# Shaping a minibinder against a bacterial LysM domain-containing protein

An exposed β-strand offers backbone hydrogen bonds that almost any partner strand could make. The chemical problem is to pair with it while suiting the side chains around it, which here are a mix of aromatic, aliphatic and charged groups.

The target is a bacterial LysM domain-containing protein: MGLQDKYKAVIDAATAQGVSDLLVREQDGVLYIDGTAPSSNAKQQVWDVYESVNPDFRDSDVVMNLSVAAGGEESYTVKSGDNLSKIAKKYPGLSWKDIYEANTDKIKNPDLIQPGWELRIPQK

The starting design is an 85-residue minibinder: SPIFVKEFPVEKKNGEPLTARYRAYYDPKKRVFFARIELLDKNGNVQFTHDQLQPFKEPLSKKEAKELAKKVLEEYKKVVEKYLN

Backbone model:
């Protein structure tokens, strides 16, 4: 089984999410996946698929290089079981308060967020 | 915390100044290298981000991880140059 077959779900996710300039190449037993995602959400979807195929990064046979150009809204869709603290941990340097303050038009109580909400993720 | 940090000025073709902020991280338990470069405008808004994630079969030493971070920065300068032009 080749590396592109092994990580086909990741490559398919990148295509489905509209990743442009997508380049997939194999060199010395490592698969390189390069591209430009149209938004941070699209990039996150591709990252999530990669983590599902390679949990805890047990395998070392993929290098991911993803860009996001300005003009895409940074957002996160709340999932069942989320809270602001868990969401903030996905973004280095970000606190739950940063997310709350960026979304006070929607979040009335920071302890009560609903699945399906799209939250603005501030850049620090 | 990052194992290597560098900020440097860059400029769009139209003359707009941006700040490149590069940070590299290495997790020896997970054996994962992560690097991010951001291009920030004068107001601190991120105009461009490029991320790399690279796991390793065997742990890198601190020296090896720092040397990798420097090598990756040189690769990222080419990515940044492409975006700027």

All structures here are predicted, and every binding outcome is computed from them rather than measured.

At the outset, the binder's fourth strand pairs with the target: its Gln47, Thr49, Asp51 and Leu53 make backbone hydrogen bonds to target Ala70, Val68, Leu66 and Met64, respectively. Each step substitutes binder residues in the incumbent, the best design so far, and is judged against it.

1. True or false: would Leu53→His boost affinity? True, predicted affinity goes up. Like leucine, histidine rests against target Trp47 and Phe57 and bonds through its backbone to Met64. It also touches and hydrogen-bonds to target Tyr50, suggesting that a flat, polar ring suits this aromatic patch. His53 carries forward.

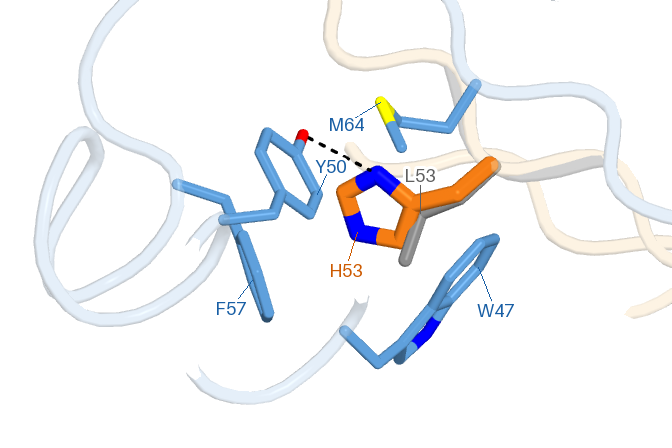
Leu53→His, with the old side chain in gray, the new one in orange, and target Trp47, Tyr50, Phe57 and Met64 in blue. Only one of the repeated predictions is pictured each time, with dashes for its possible hydrogen bonds; some don't hold up in repeat predictions, and the text doesn't count them.

2. Does Gln47→Asp make this a better binder? No, it is predicted to make a worse one. Glutamine only grazes the target from Val68 to Gly71. The aspartate variant cannot be placed reliably on the target, so contacts offer no explanation. Gln47 stays.

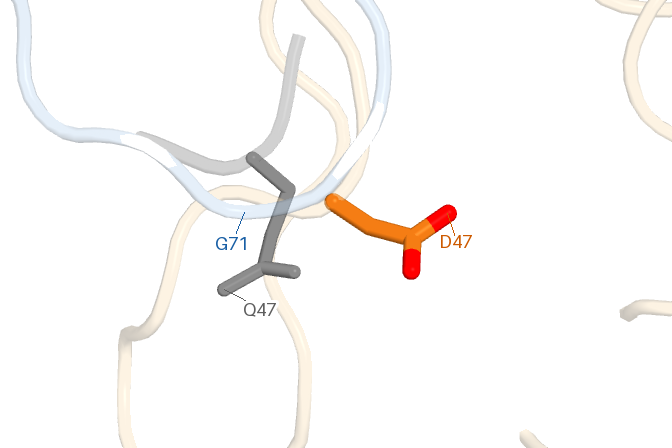
Gln47→Asp beside target Gly71.

3. Is binding worse or better with Gln52→Arg? Better, in the prediction. Arginine keeps glutamine's contact with target Val63 but gives up the packing and hydrogen bond with target Asn65, so the contacts do not account for the gain. Arg52 joins the incumbent.

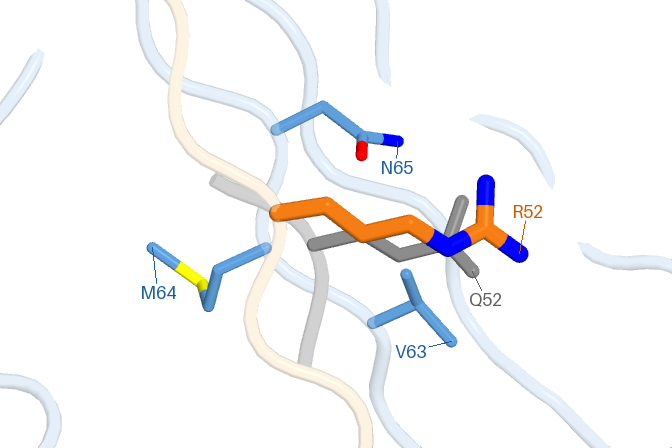
Gln52→Arg with target Val63, Met64 and Asn65.

4. Should Thr49→Ser go into affinity maturation? No, it seems to undermine modelled binding. The backbone bond to target Val68 survives, and binder His50 gains packing against target Ser67. However, binder Tyr25 and Phe34 leave target Pro92, and Tyr25 loses its hydrogen bond to the backbone of target Lys124. Threonine's branched side chain favors strands and may steady this version of the binder, which remains the incumbent.

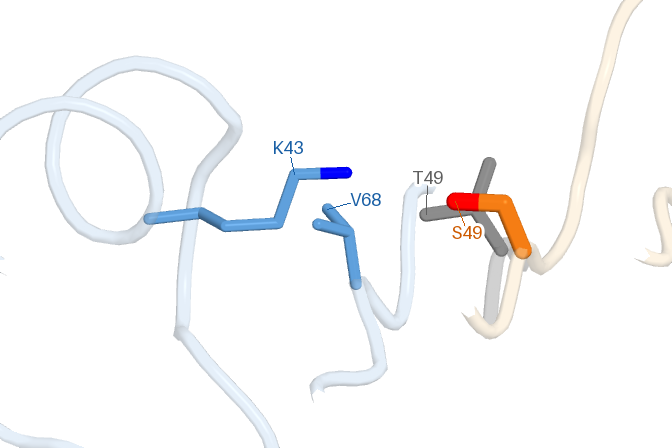
Thr49→Ser with target Lys43 and Val68.

5. Could Arg23→Glu cost the binder some grip? Yes, the predicted grip loosens. Arginine, on the second strand, hydrogen-bonds to the backbone of target Lys124, whereas glutamate finds no lasting partner. Despite gains along the fourth strand, binder Tyr25 loses its contacts and binder Arg36 loses a salt bridge to target Glu74. An acid may be less able to hold the target's C-terminal end. Arg23 stays.

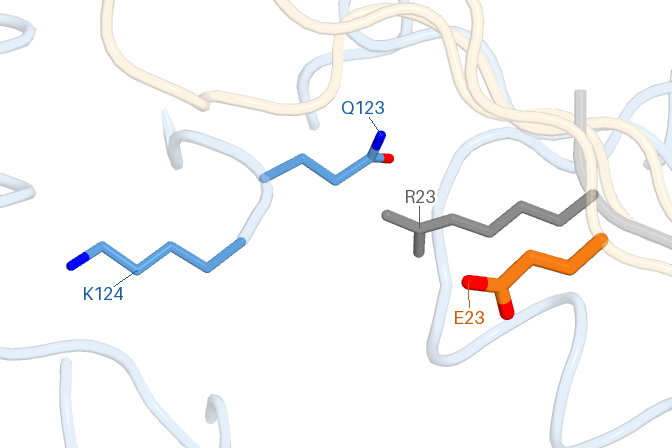
Arg23→Glu with target Gln123 and Lys124.

6. How would Arg23→Glu/His53→Leu change the interaction? It is predicted to weaken it greatly. Binder positions 23 and 25 again let go of target Lys124. Leucine still touches target Trp47, Tyr50 and Phe57, but its side chain cannot hydrogen-bond to the tyrosine. The drop exceeds that of Arg23→Glu alone, implicating the lost histidine. Neither substitution is kept.

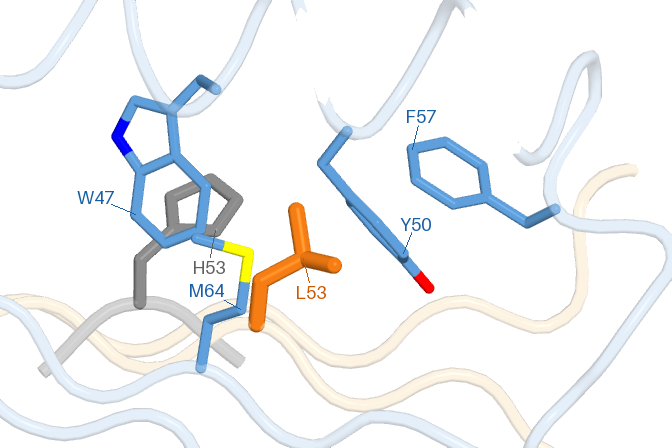
His53→Leu with target Trp47, Tyr50, Phe57 and Met64.

7. True or false: would His53→Leu alone boost affinity? False, computed affinity falls steeply. Leucine still meets target Tyr50 and Phe57, but both the Tyr50 hydrogen bond and the packing against target Trp47 disappear. Hydrophobic contact alone seems a poor replacement for the polar ring, and His53 stays.

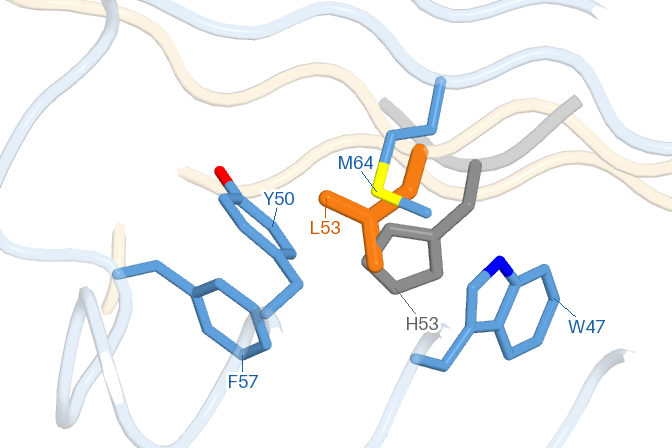
His53→Leu among target Trp47, Tyr50, Phe57 and Met64.

8. Does Gln47→Arg/Thr49→Ser make a better binder? No, the prediction is for a worse one. Arg47 gains a backbone bond to target Ala70, and Ser49 keeps the one to Val68. Yet the contacts with target Pro92 and Lys124 that vanish in step 4 vanish here too, so arginine apparently fails to rescue the serine. The incumbent stands.

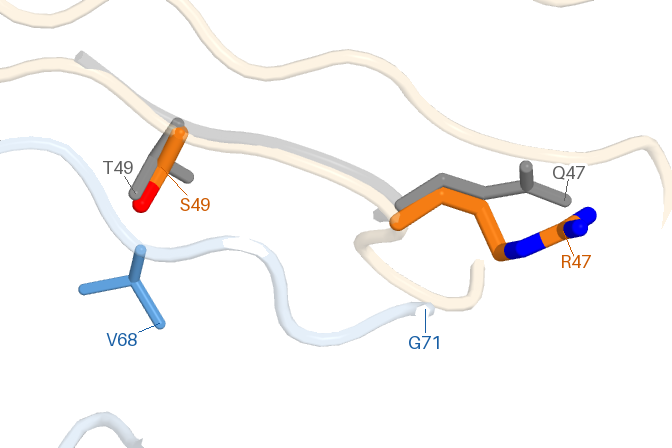
Gln47→Arg/Thr49→Ser with target Val68 and Gly71.

9. Is binding worse or better with Arg52→Ile? Much worse, as modelled. Isoleucine keeps the contact with target Val63 and adds Asn65, while binder Phe48 slips off target Ala69. Since arginine also beats glutamine, its length or charge may matter, though no salt bridge appears to support that idea. Arg52 stays.

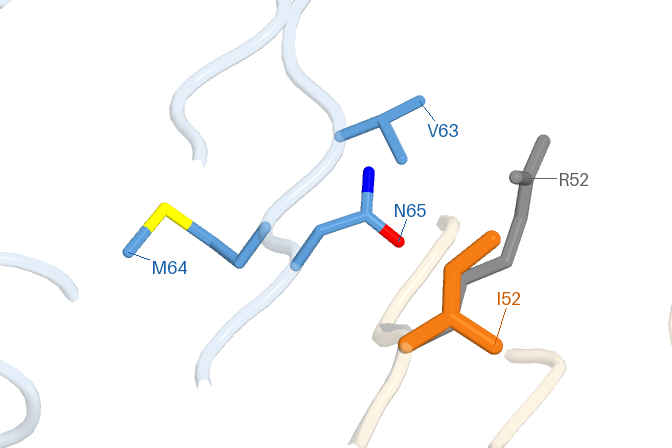
Arg52→Ile with target Val63, Met64 and Asn65.

10. Should Thr49→Ser/Tyr76→Thr go into affinity maturation? Yes, the pair seems to boost predicted binding. Ser49 retains the backbone bond to target Val68. Binder Arg23 and His50 gain packing against target Gln123 and Ser67, respectively, while binder Phe48 leaves target Ala69. Serine alone hurts this same incumbent in step 4, so Tyr76→Thr appears to make the difference. Its effect is presumably indirect, as neither residue at this helix position steadily touches the target. Both substitutions carry forward.

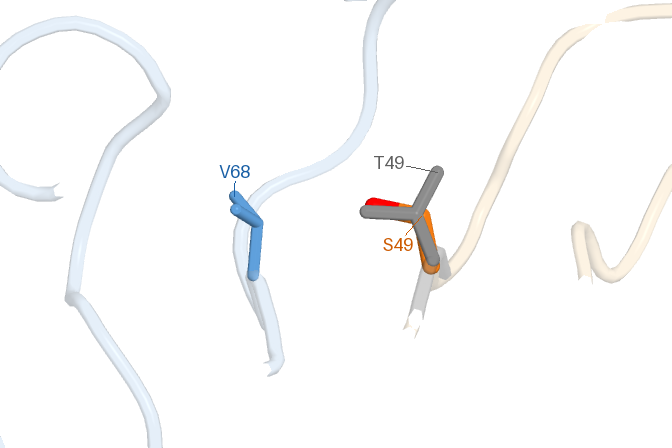
Thr49→Ser beside target Val68.

11. Could Phe56→Glu cost the binder some grip? No, the expected grip stays about as before. Either side chain in this loop merely brushes target Ser60, which may explain why such different chemistry is tolerated. The incumbent keeps Phe56.

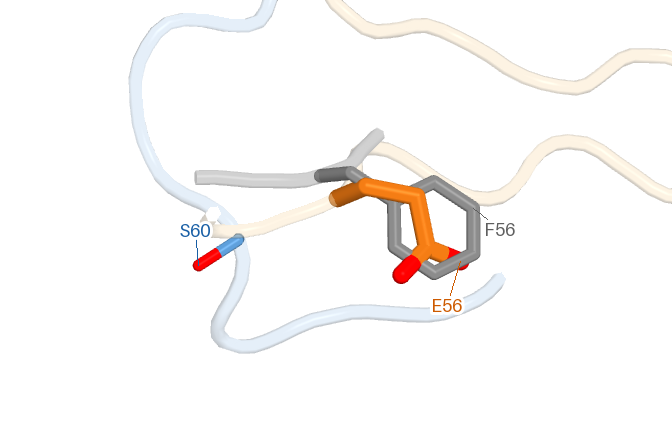
Phe56→Glu beside target Ser60.

12. How would Tyr22→Phe/Lys30→Arg change the interaction? By the prediction, it likely wouldn't. Position 22, on the second strand, has no stable target contact either way. In a loop, Arg30 trades lysine's hydrogen bond to the backbone of target Lys89 for a glancing touch on target Phe57. Neither is adopted.

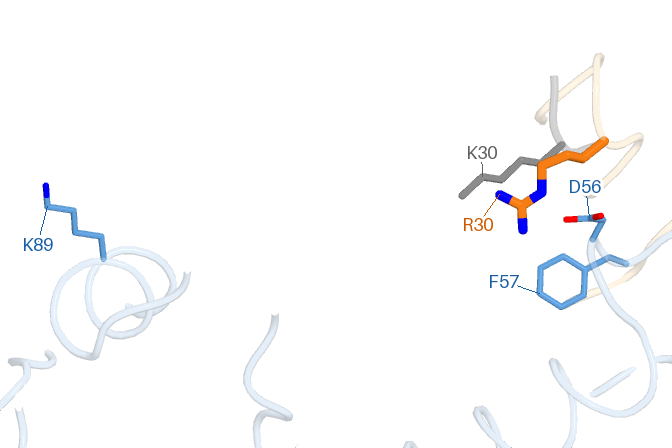
Lys30→Arg with target Asp56, Phe57 and Lys89.

13. True or false: would Arg23→Glu/Gln47→Val boost affinity? False, predicted affinity stays roughly level. Glu23 loses arginine's hold on target Gln123, and binder Tyr25 and Phe34 disengage. Meanwhile, Val47 makes a backbone bond to target Ala70. Strand-favoring valine may offset the glutamate, but it is not tested alone, and the incumbent has changed since step 5. The pair is left behind.

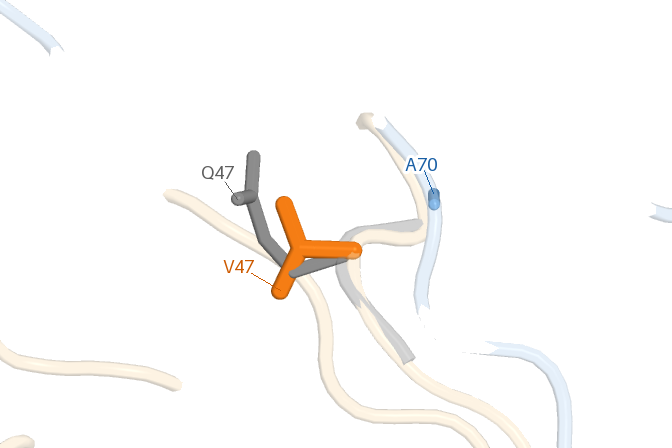
Gln47→Val beside target Ala70, with the old binder laid onto the new pose.

14. Does Gln47→Met make a better binder? No, it is computed to be about the same. Methionine, like glutamine, only skims target Ala69, Ala70 and Gly71, a loop that probably offers a long hydrophobic side chain little to settle into. Gln47 stays.

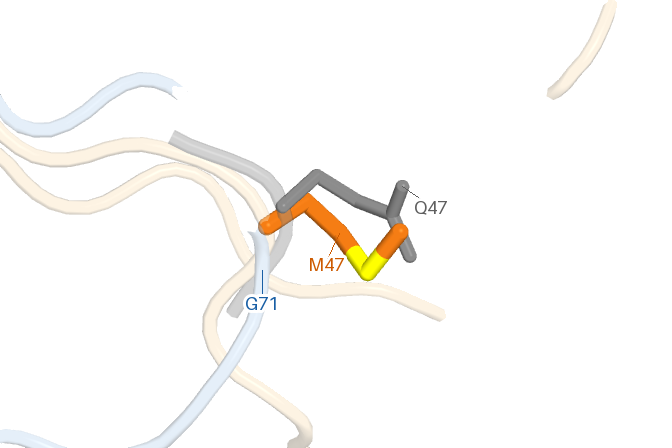
Gln47→Met beside target Gly71.

15. Is binding worse or better with Pro55→Gln? Far worse, according to the prediction. Proline sits against target Ser60, whereas glutamine spreads across Phe57, Arg58, Asp59 and Ser60 in that loop. Binder Val32 also loses contact with target Phe57. Proline's rigidity may matter more at the end of this strand than extra contact does. Pro55 stays.

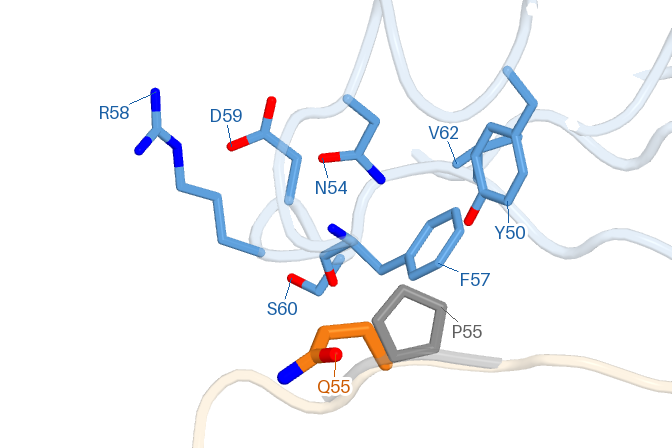
Pro55→Gln with target residues including Phe57, Arg58, Asp59 and Ser60.

16. Should His53→Leu go into affinity maturation on the current incumbent? No, it seems to undermine computed binding. Leucine preserves the aromatic packing but loses the hydrogen bond to target Tyr50. The pose also shifts, shedding contacts with target Pro92, Gln123 and Lys124. His53 stays.

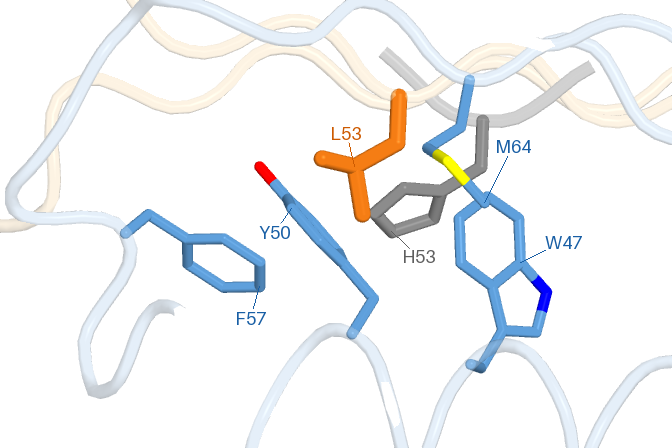
His53→Leu alongside target Trp47, Tyr50, Phe57 and Met64.

The best design comes from step 10 and carries Thr49→Ser/Gln52→Arg/Leu53→His/Tyr76→Thr. It is predicted to bind far better than the start, and its interface is modelled with confidence.

Its sequence is: SPIFVKEFPVEKKNGEPLTARYRAYYDPKKRVFFARIELLDKNGNVQFSHDRHQPFKEPLSKKEAKELAKKVLEETKKVVEKYLN

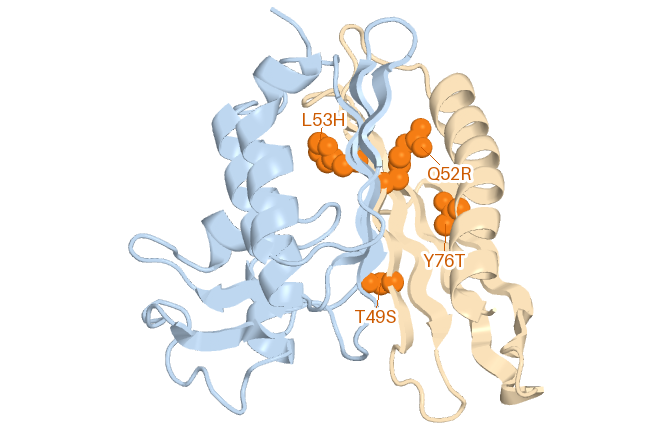
The final complex, with the target in pale blue, the binder in pale orange and side chains that differ from the start as orange spheres.

What does this target want? The predictions favor a paired strand, with binder positions 49, 51 and 53 bonding to the backbones of target Val68, Leu66 and Met64, and binder Asp51 forming a salt bridge with target Lys43. The clearest preference is for histidine at binder position 53, a ring that can lie against the aromatic patch and hydrogen-bond to target Tyr50. The same strand does best with long, positive arginine at 52 and rigid proline at 55. Serine at 49 is favored only alongside Thr76. Beyond the strand, binder Arg23, Tyr25, Phe34 and Arg36 engage a second patch formed by target Glu74, Pro92, Gln123 and Lys124.

In the binder, the predictions argue against leucine at 53, isoleucine at 52, glutamine at 55, aspartate at 47 and glutamate introduced alone at 23. They leave some freedom at the margins, as with Met47 or Glu56, and they do not reward extra contact for its own sake.